Engineer: The target is a Tat pathway signal sequence domain protein from Paracoccaceae, possibly just one domain of it.

Target sequence: MVRTSLFALVVAGSAAAQDTGGIAVDLNRLDPADNACRLTFVAQNALAPLTALALETVLFDQAGRVAALTLFDFADLPQGSRRVRQFDVAGVACADVAQVLINGVAACTGDSTTPATCAQALRVTGSVDDVEVLQ

Starting minibinder sequence: MTLEEMIEKLKEIMDPEDFEKMMNFNKGFLGPPDEKLVKQSLLSHFKFYLKRKGLPGAEEYFDLDDI

Modelled complex:
């Protein structure tokens, strides 16, 4: 019985499939700015190239009240590449941000894409402690 | 400037189809007491519109300190 050949096949496949479909959007950082909170997103598009992506976004404070409503323009997202997009939200302190809701897709332009199909393909995550990211 | 004044000015400036799309996305937030939040949202949509049309920045159309 050759036991050694069965161990090598299981590990390699799982590590390569980080983001096999859809549009991944991760809230990566919050950084204070003068009278604003800077949100840093990392986006990765597995669909056909997008020439535009714009996301209607809601920030909630620690009491669950709407603290900001704004459109985030992610610009173009080539297929496969990661892109970093930064947005300053005026009048909001980063410590007050408890939740970030991606409330809708305002624009999604590419081959065979619509706002509706992009909304279905959108996956949002958060990498900031104590901040929830929702859709 | 009031929310109503901002909306009327945007309606005069923007292409009708793009104005209606912007208003449709903001429909659930139109009215008091959310006026300041809605104005900021409308400004963010208008900035996106200007960029896509290759037009001057929002400060050419509004006194941003007055919004």
């Amino acid at each position: 019985m050759v036991r050694t050949s069965l161990f090598a096949l299981v590990v390699a496949g799982s590590a390569a499939a980080q983001d096999t479909g859809g549009i991944a959007v991760d809230l990566n950082r919050l950084d204070p700015a003068d009278n604003a909170c800077r949100l840093t997103f990392v986006a990765q598009n597995a669909l056909a190239p997008l020439t535009a992506l714009a996301l209607e976004t809601v920030l909630f404070d620690q009491a669950g009240r709407v603290a900001a409503l704004t459109l985030f323009d992610f610009a173009d997202l080539p297929q496969g590449s990661r892109r970093v997009r930064q947005f300053d939200v005026a009048g909001v302190a980063c410590a007050d941000v408890a939740q970030v809701l991606i409330n809708g897709v305002a624009a999604c332009t590419g081959d065979s894409t619509t706002p509706a199909t992009c909304a279905q393909a959108l996956r949002v995550t958060g990498s900031v402690d104590d901040v929830e990211v929702l859709q | 400037m009031t929310l109503e004044e901002m909306i009327e000015k945007l309606k005069e400036i923007m292409d009708p189809e793009d104005f209606e799309k912007m208003m449709n996305f903001n429909k659930g937030f139109l009215g008091p007491p959310d006026e300041k939040l809605v104005k900021q949202s409308l400004l963010s949509h208008f900035k996106f519109y200007l960029k896509r049309k290759g037009l001057p920045g929002a400060e050419e159309y509004f006194d941003l300190d007055d919004i």

Analyst: Every structure and binding outcome here comes from prediction, and nothing is measured.

Engineer: What does Ser41Asn do? The binder's Ser41, in helix 3, rests against target Leu69.

Analyst: Computed binding is about the same, so the starting design stays. Asn41 keeps the Leu69 contact and adds a hydrogen bond to target Glu56, which may only repay the cost of taking those polar groups out of water.

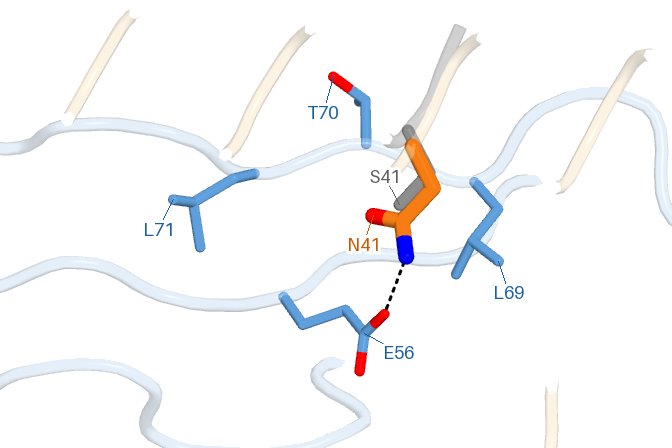
Ser41Asn near target Glu56 and Leu69, with the old side chain gray, the new one orange and target residues blue. These views use one predicted model apiece and draw its polar contacts as dashes; the text goes by what most predictions agree on, which may be fewer bonds.

Engineer: What about Leu37Ala+Arg52Ser, both in helix 3? Leu37 lies against target Val66 and Ala68, while Arg52 grazes target Ala52 and Thr109.

Analyst: The predicted effect is negative, and neither is kept. Ala37 only brushes target Leu69, and Ser52 has no lasting contact. Lost hydrophobic packing at 37 is a plausible cause, though the substitutions aren't separated.

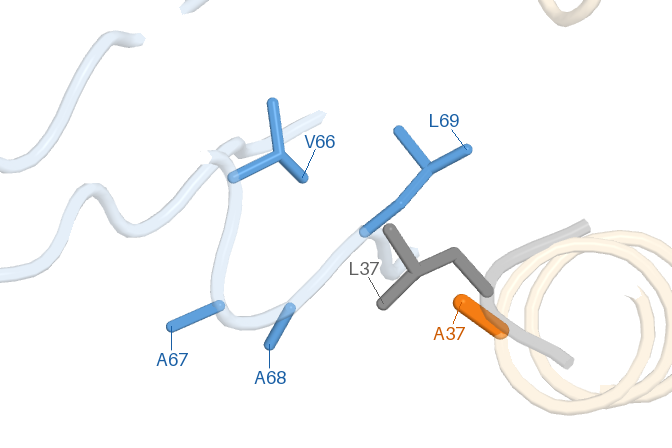
Leu37Ala with target Val66, Ala67, Ala68 and Leu69.

Engineer: And Lys21Arg+His45Tyr? Lys21, in helix 2, has no consistent partner, and His45, in helix 3, touches target Leu71.

Analyst: The calculation favors this pair, making it the best design so far. Tyr45 keeps Leu71, reaches target Ala106 and hydrogen-bonds to target Glu56, while Arg21 skims those last two. Binder Phe25 gains target Val58, Leu69 and Thr70, though binder Ser44 loses its packing against Leu71. Tyrosine's longer reach and hydroxyl may help, but the credit belongs to the pair.

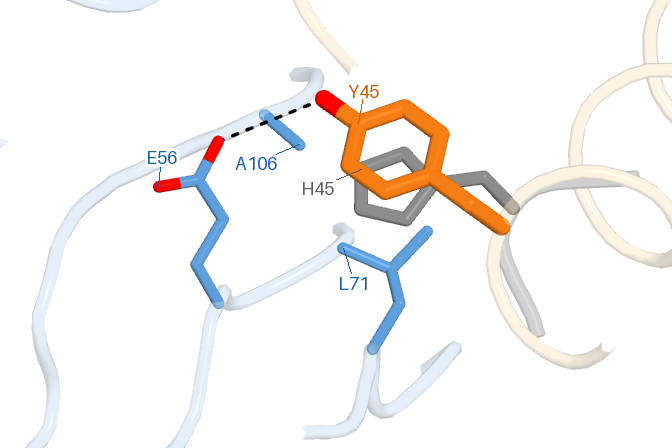
His45Tyr with target Glu56, Leu71 and Ala106.

Engineer: On that design, how does Phe29Ile+Gln40Phe fare? Phe29, in helix 2, covers target Val66 and Leu69, and Gln40, in helix 3, makes no regular contact.

Analyst: Computed binding goes down sharply, and the pair is dropped. No reliable bound structure emerges, so contacts can't show whether removing one ring or adding the other is responsible.

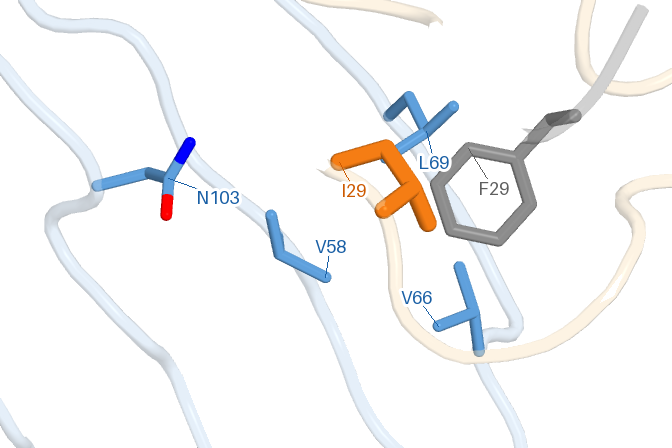
Phe29Ile laid onto the earlier design's pose, near target Val66 and Leu69.

Engineer: What happens with Phe25Leu+Leu37Met? Phe25, in helix 2, spreads across target Glu56, Val58, Leu69, Thr70 and Asn103, and Leu37 now meets target Val66, Ala67 and Leu69.

Analyst: This is strongly disfavored by the calculation and discarded. The binder's placement becomes uncertain. Both new residues are hydrophobic, so shape may matter, perhaps because leucine can't cover what a flat ring does.

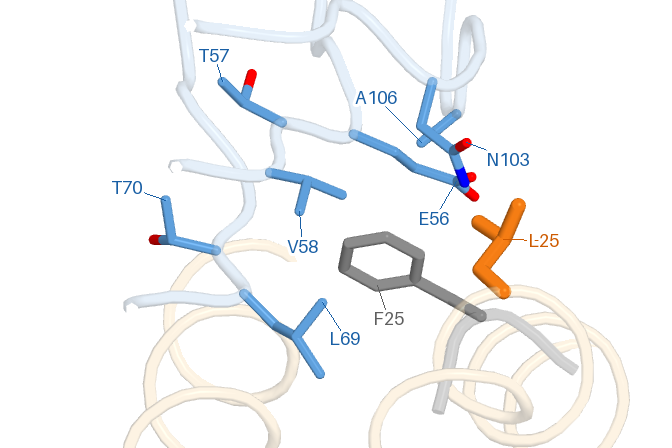
Phe25Leu laid onto the earlier design's pose, among target Glu56, Val58, Leu69, Thr70 and Asn103.

Engineer: Suppose that same phenylalanine changes alone, as Phe25His?

Analyst: That is expected to reduce affinity greatly, so Phe25 stays. His25 hydrogen-bonds to target Glu56 and touches target Ala106, but gives up Val58, Leu69, Thr70 and Asn103. The binder repositions, with its Phe29 trading target Val66 for Val58. A smaller, polar ring apparently can't replace the broad nonpolar face, even with a hydrogen bond.

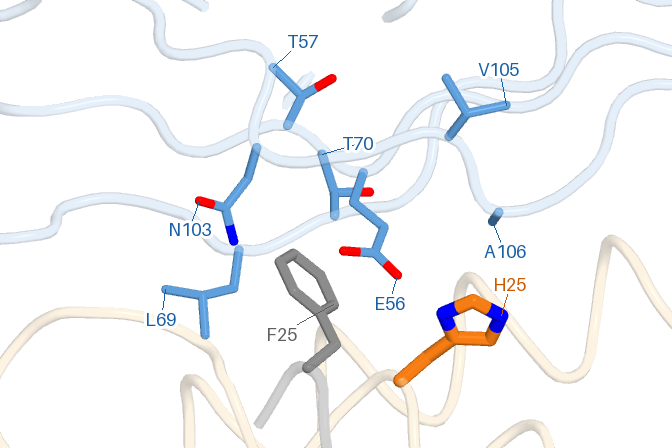
Phe25His with target Glu56, Leu69 and Ala106.

Engineer: What about Phe29Ile by itself, at the ring covering target Val66 and Leu69?

Analyst: Computed binding goes down, and Phe29 is retained. Ile29 holds Leu69 but loses Val66, probably for lack of reach. The drop is smaller than with Gln40Phe alongside, suggesting that substitution adds harm in the pair.

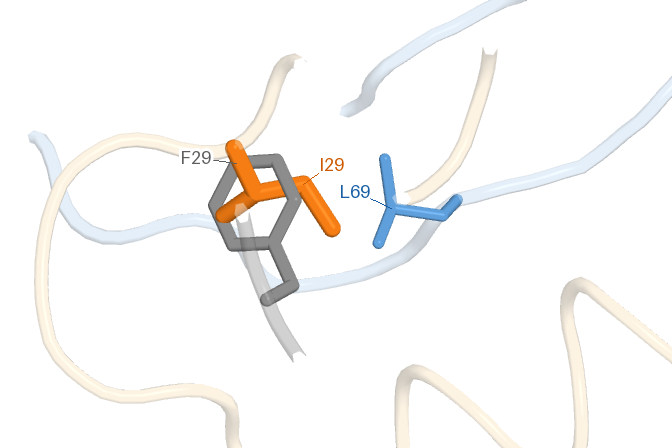
Phe29Ile beside target Leu69, with the old binder laid onto the new pose.

Engineer: How about Ser41Phe+Phe48Ile in helix 3? Ser41 touches target Leu69, and Phe48 sits among target Ala54, Leu71, Asp73 and Ala107.

Analyst: The predicted effect is strongly negative, so both are left behind. There is no trustworthy complex to inspect. A ring might crowd position 41, isoleucine might underfill the space at 48, or both.

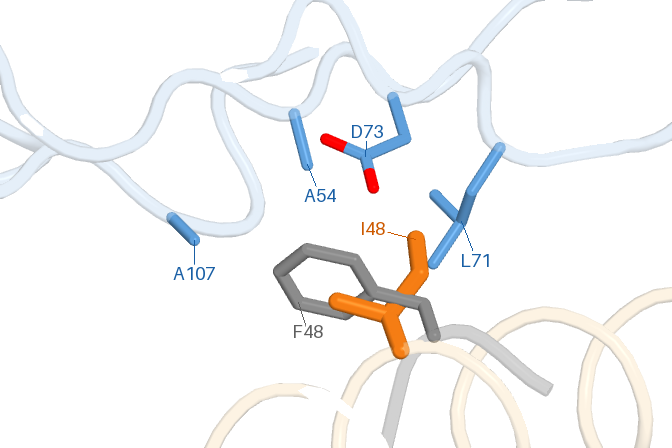
Phe48Ile with target Ala54, Leu71, Asp73 and Ala107.

Engineer: Lys51, in helix 3, forms a salt bridge with target Asp73. What does Lys51Tyr do?

Analyst: It is expected to reduce affinity severely and isn't adopted. The prediction can't settle on a binding arrangement. Tyrosine removes the positive charge facing Asp73, which likely contributes.

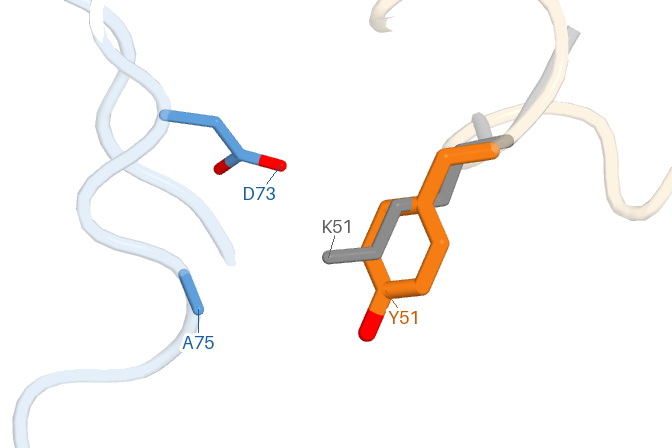
Lys51Tyr near target Asp73 and Ala75.

Engineer: And Lys51Met at that same salt bridge?

Analyst: The calculation disfavors it, though less heavily than tyrosine, and Lys51 remains. Met51 only grazes target Asp73. Methionine resembles lysine in length and flexibility, so this points to the charge, while tyrosine's rigid bulk may cost extra.

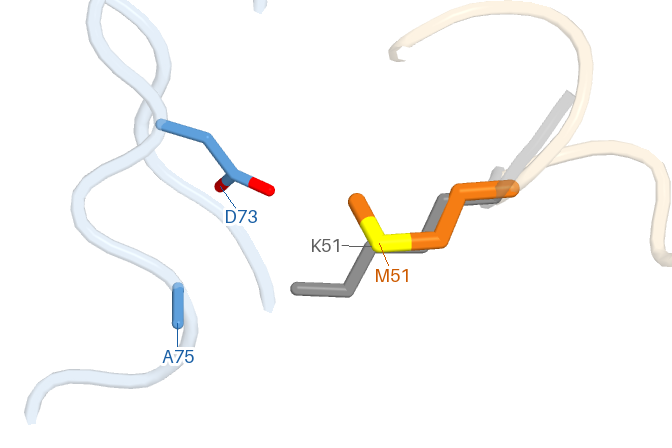
Lys51Met near target Asp73 and Ala75.

Engineer: What does Phe48Ile do alone, where the ring meets target Ala54, Leu71, Asp73 and Ala107?

Analyst: Computed binding goes down steeply, so Phe48 stays. Ile48 keeps Leu71 and Asp73 but misses both alanines. Their small side chains probably leave a hollow that the ring fills. New contacts from binder Phe25 to Leu71 and binder Ser44 to target Thr70 don't compensate. This substitution could explain the earlier result with Ser41Phe by itself.

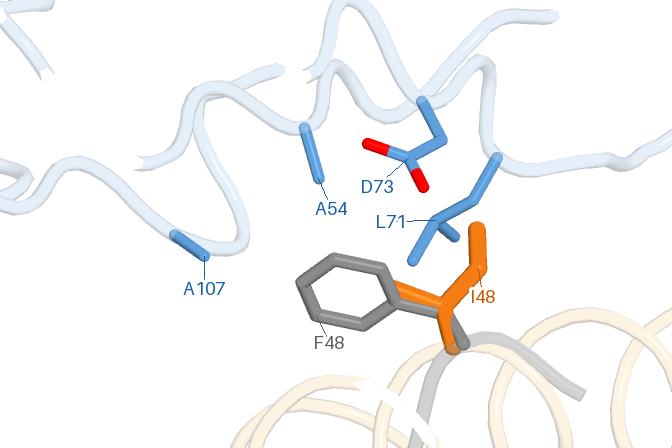
Phe48Ile with target Ala54, Leu71, Asp73 and Ala107.

Engineer: How does Phe29Tyr+Pro32Met fare? Phe29 touches target Val66 and Leu69, and Pro32, in a loop, has no stable contact.

Analyst: The pair is expected to enhance affinity and joins the best design so far. Tyr29 lies against target Glu56 and Leu69 and hydrogen-bonds to target Asn103, while Met32 brushes Leu69. The binder resettles: its Phe25 leaves target Val58, Leu69 and Thr70 for Val105 and Ala106, and its Gln40 gains target Ala68. The hydroxyl may anchor the ring, though replacing proline could also free the loop.

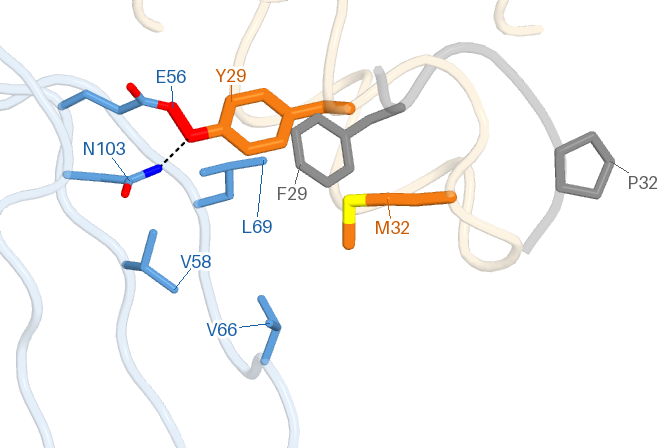
Phe29Tyr+Pro32Met near target Glu56, Leu69 and Asn103, with the old binder laid onto the new pose.

Engineer: From there, what about Phe25Ile+Ser41Ile? Phe25 now meets target Glu56, Val105 and Ala106, and Ser41 touches target Leu69, with a hydrogen bond between their backbones.

Analyst: It is heavily disfavored by the calculation and set aside. No dependable docking is found. Losing the ring may matter, as may branched bulk where the backbones come close.

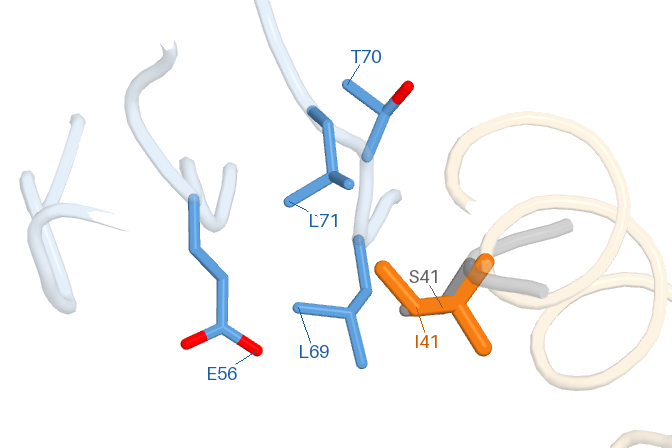
Ser41Ile with target Glu56, Leu69, Thr70 and Leu71.

Engineer: And Phe25Ile+Phe48His? Phe25 has those same partners, and Phe48 still contacts target Ala54, Leu71, Asp73 and Ala107.

Analyst: The predicted effect is very negative, and both phenylalanines stay. The binder has no clear position on the target. Removing two large nonpolar rings is a likely cause, but their shares can't be separated.

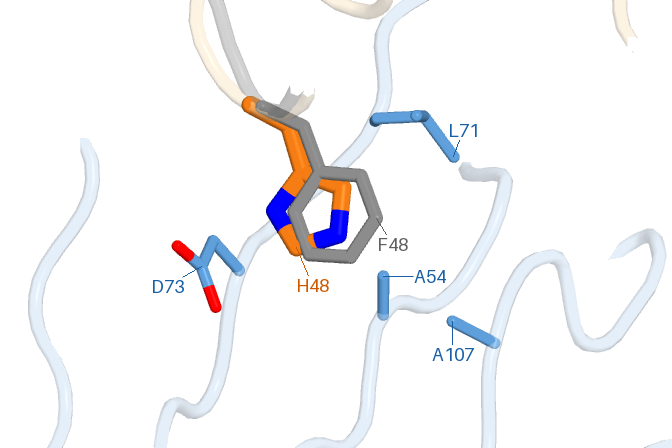
Phe48His laid onto the earlier design's pose, among target Ala54, Leu71, Asp73 and Ala107.

Engineer: What does Tyr29Leu+Met32Glu do? Tyr29 contacts target Glu56, Leu69 and Asn103, and Met32 lightly touches Leu69.

Analyst: Computed binding goes far down, so neither carries forward. Leu29 retains only Leu69, and Glu32 finds no lasting partner. Losing the ring and its hydrogen bond may be costly, as may a negative charge near a nonpolar patch.

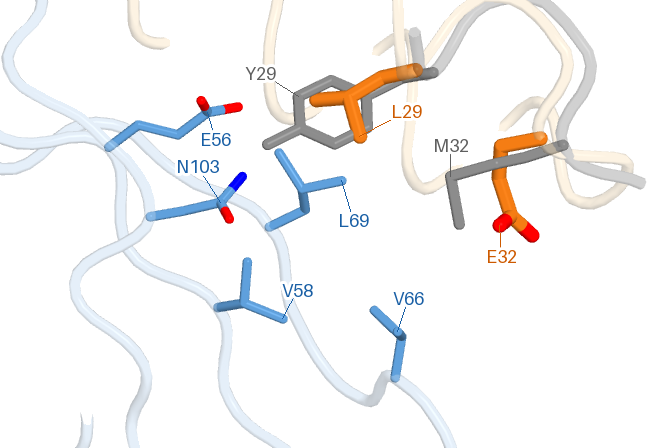
Tyr29Leu+Met32Glu near target Glu56, Leu69 and Asn103.

Engineer: How about Tyr29Phe+Ser44Tyr? Tyr29 hydrogen-bonds to target Asn103, and Ser44, in helix 3, touches target Thr70 and Leu71 and hydrogen-bonds to Leu71's backbone.

Analyst: This is expected to reduce affinity, and the best design so far stands. Phe29 touches only target Leu69, and Tyr44 only Thr70. The binder moves, with its Phe25 leaving target Val105 and Ala106 for Val58 and Asn103. Both hydrogen bonds disappear, and either loss could contribute.

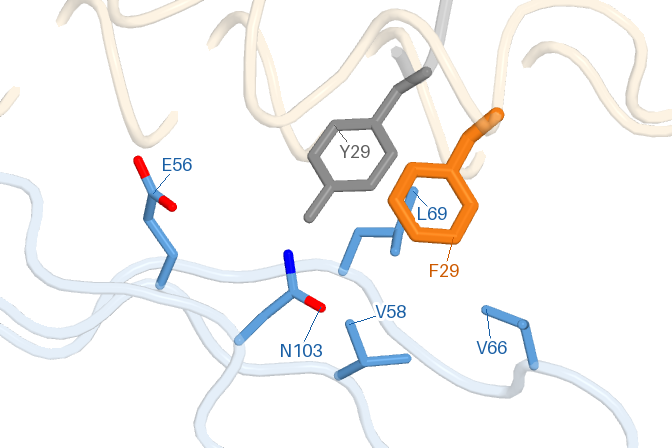
Tyr29Phe near target Glu56, Leu69 and Asn103.

Engineer: What about Leu37Phe? Leu37 currently rests on target Val66 and Ala68.

Analyst: The predicted effect is positive, and Phe37 is kept. It spans target Val66, Ala67, Ala68 and Leu69, and binder Gln40 gains target Thr70. The broader ring probably covers this low, nonpolar stretch more completely.

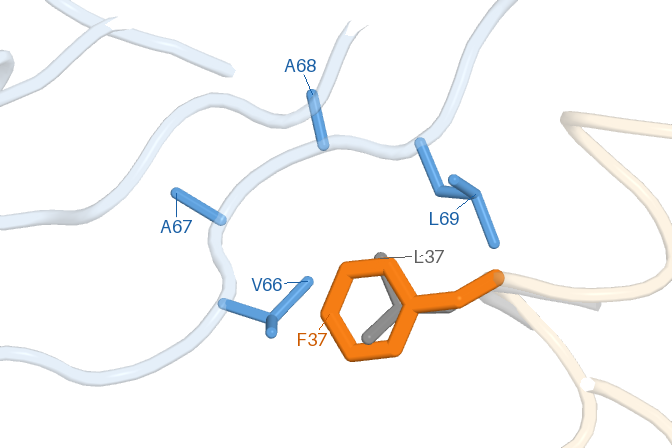
Leu37Phe with target Val66, Ala67, Ala68 and Leu69.

Engineer: Which design is best overall?

Analyst: This one, carrying Lys21Arg+Phe29Tyr+Pro32Met+Leu37Phe+His45Tyr. Its predicted binding is far better than the starting design's, and its interface is modelled with confidence.

Final sequence: MTLEEMIEKLKEIMDPEDFERMMNFNKGYLGMPDEKFVKQSLLSYFKFYLKRKGLPGAEEYFDLDDI

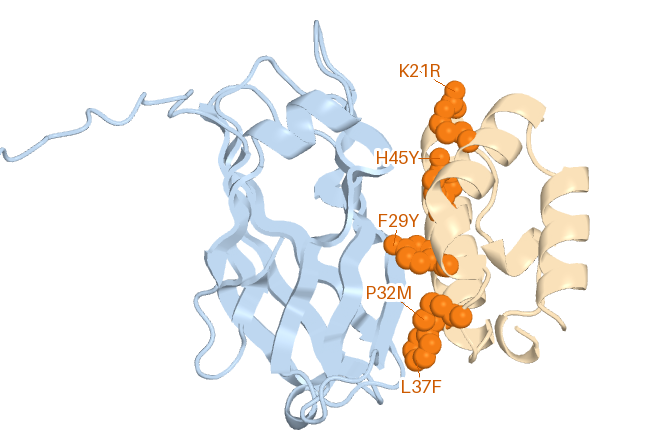
The whole final complex, with the target pale blue, the binder pale orange and side chains that differ from the start as orange spheres.

Engineer: So what does this target want from a binder?

Analyst: The predictions favor aromatic rings from helices 2 and 3 laid across the target's strands. Binder Phe25 covers target Glu56, Val105 and Ala106, Phe37 covers target Val66 through Leu69, and Phe48 fills the space by target Ala54, Leu71 and Ala107. Binder Tyr29, reaching target Asn103, and Tyr45, against target Leu71, are favored too, though each arrives with another substitution.

Polar residues complete the modelled interface. Binder Gln40, Ser41 and Ser44 hydrogen-bond to the target backbone at Leu69 and Leu71, and position 51 prefers a positive charge facing target Asp73.

The calculations argue against smaller or non-aromatic replacements at binder positions 25, 29 and 48, and against neutralizing Lys51. Bulky hydrophobic residues at 40, 41 and 44 also look risky, but that evidence comes only from paired substitutions. An added hydrogen bond to target Glu56 doesn't by itself raise predicted binding, and it doesn't make up for lost packing.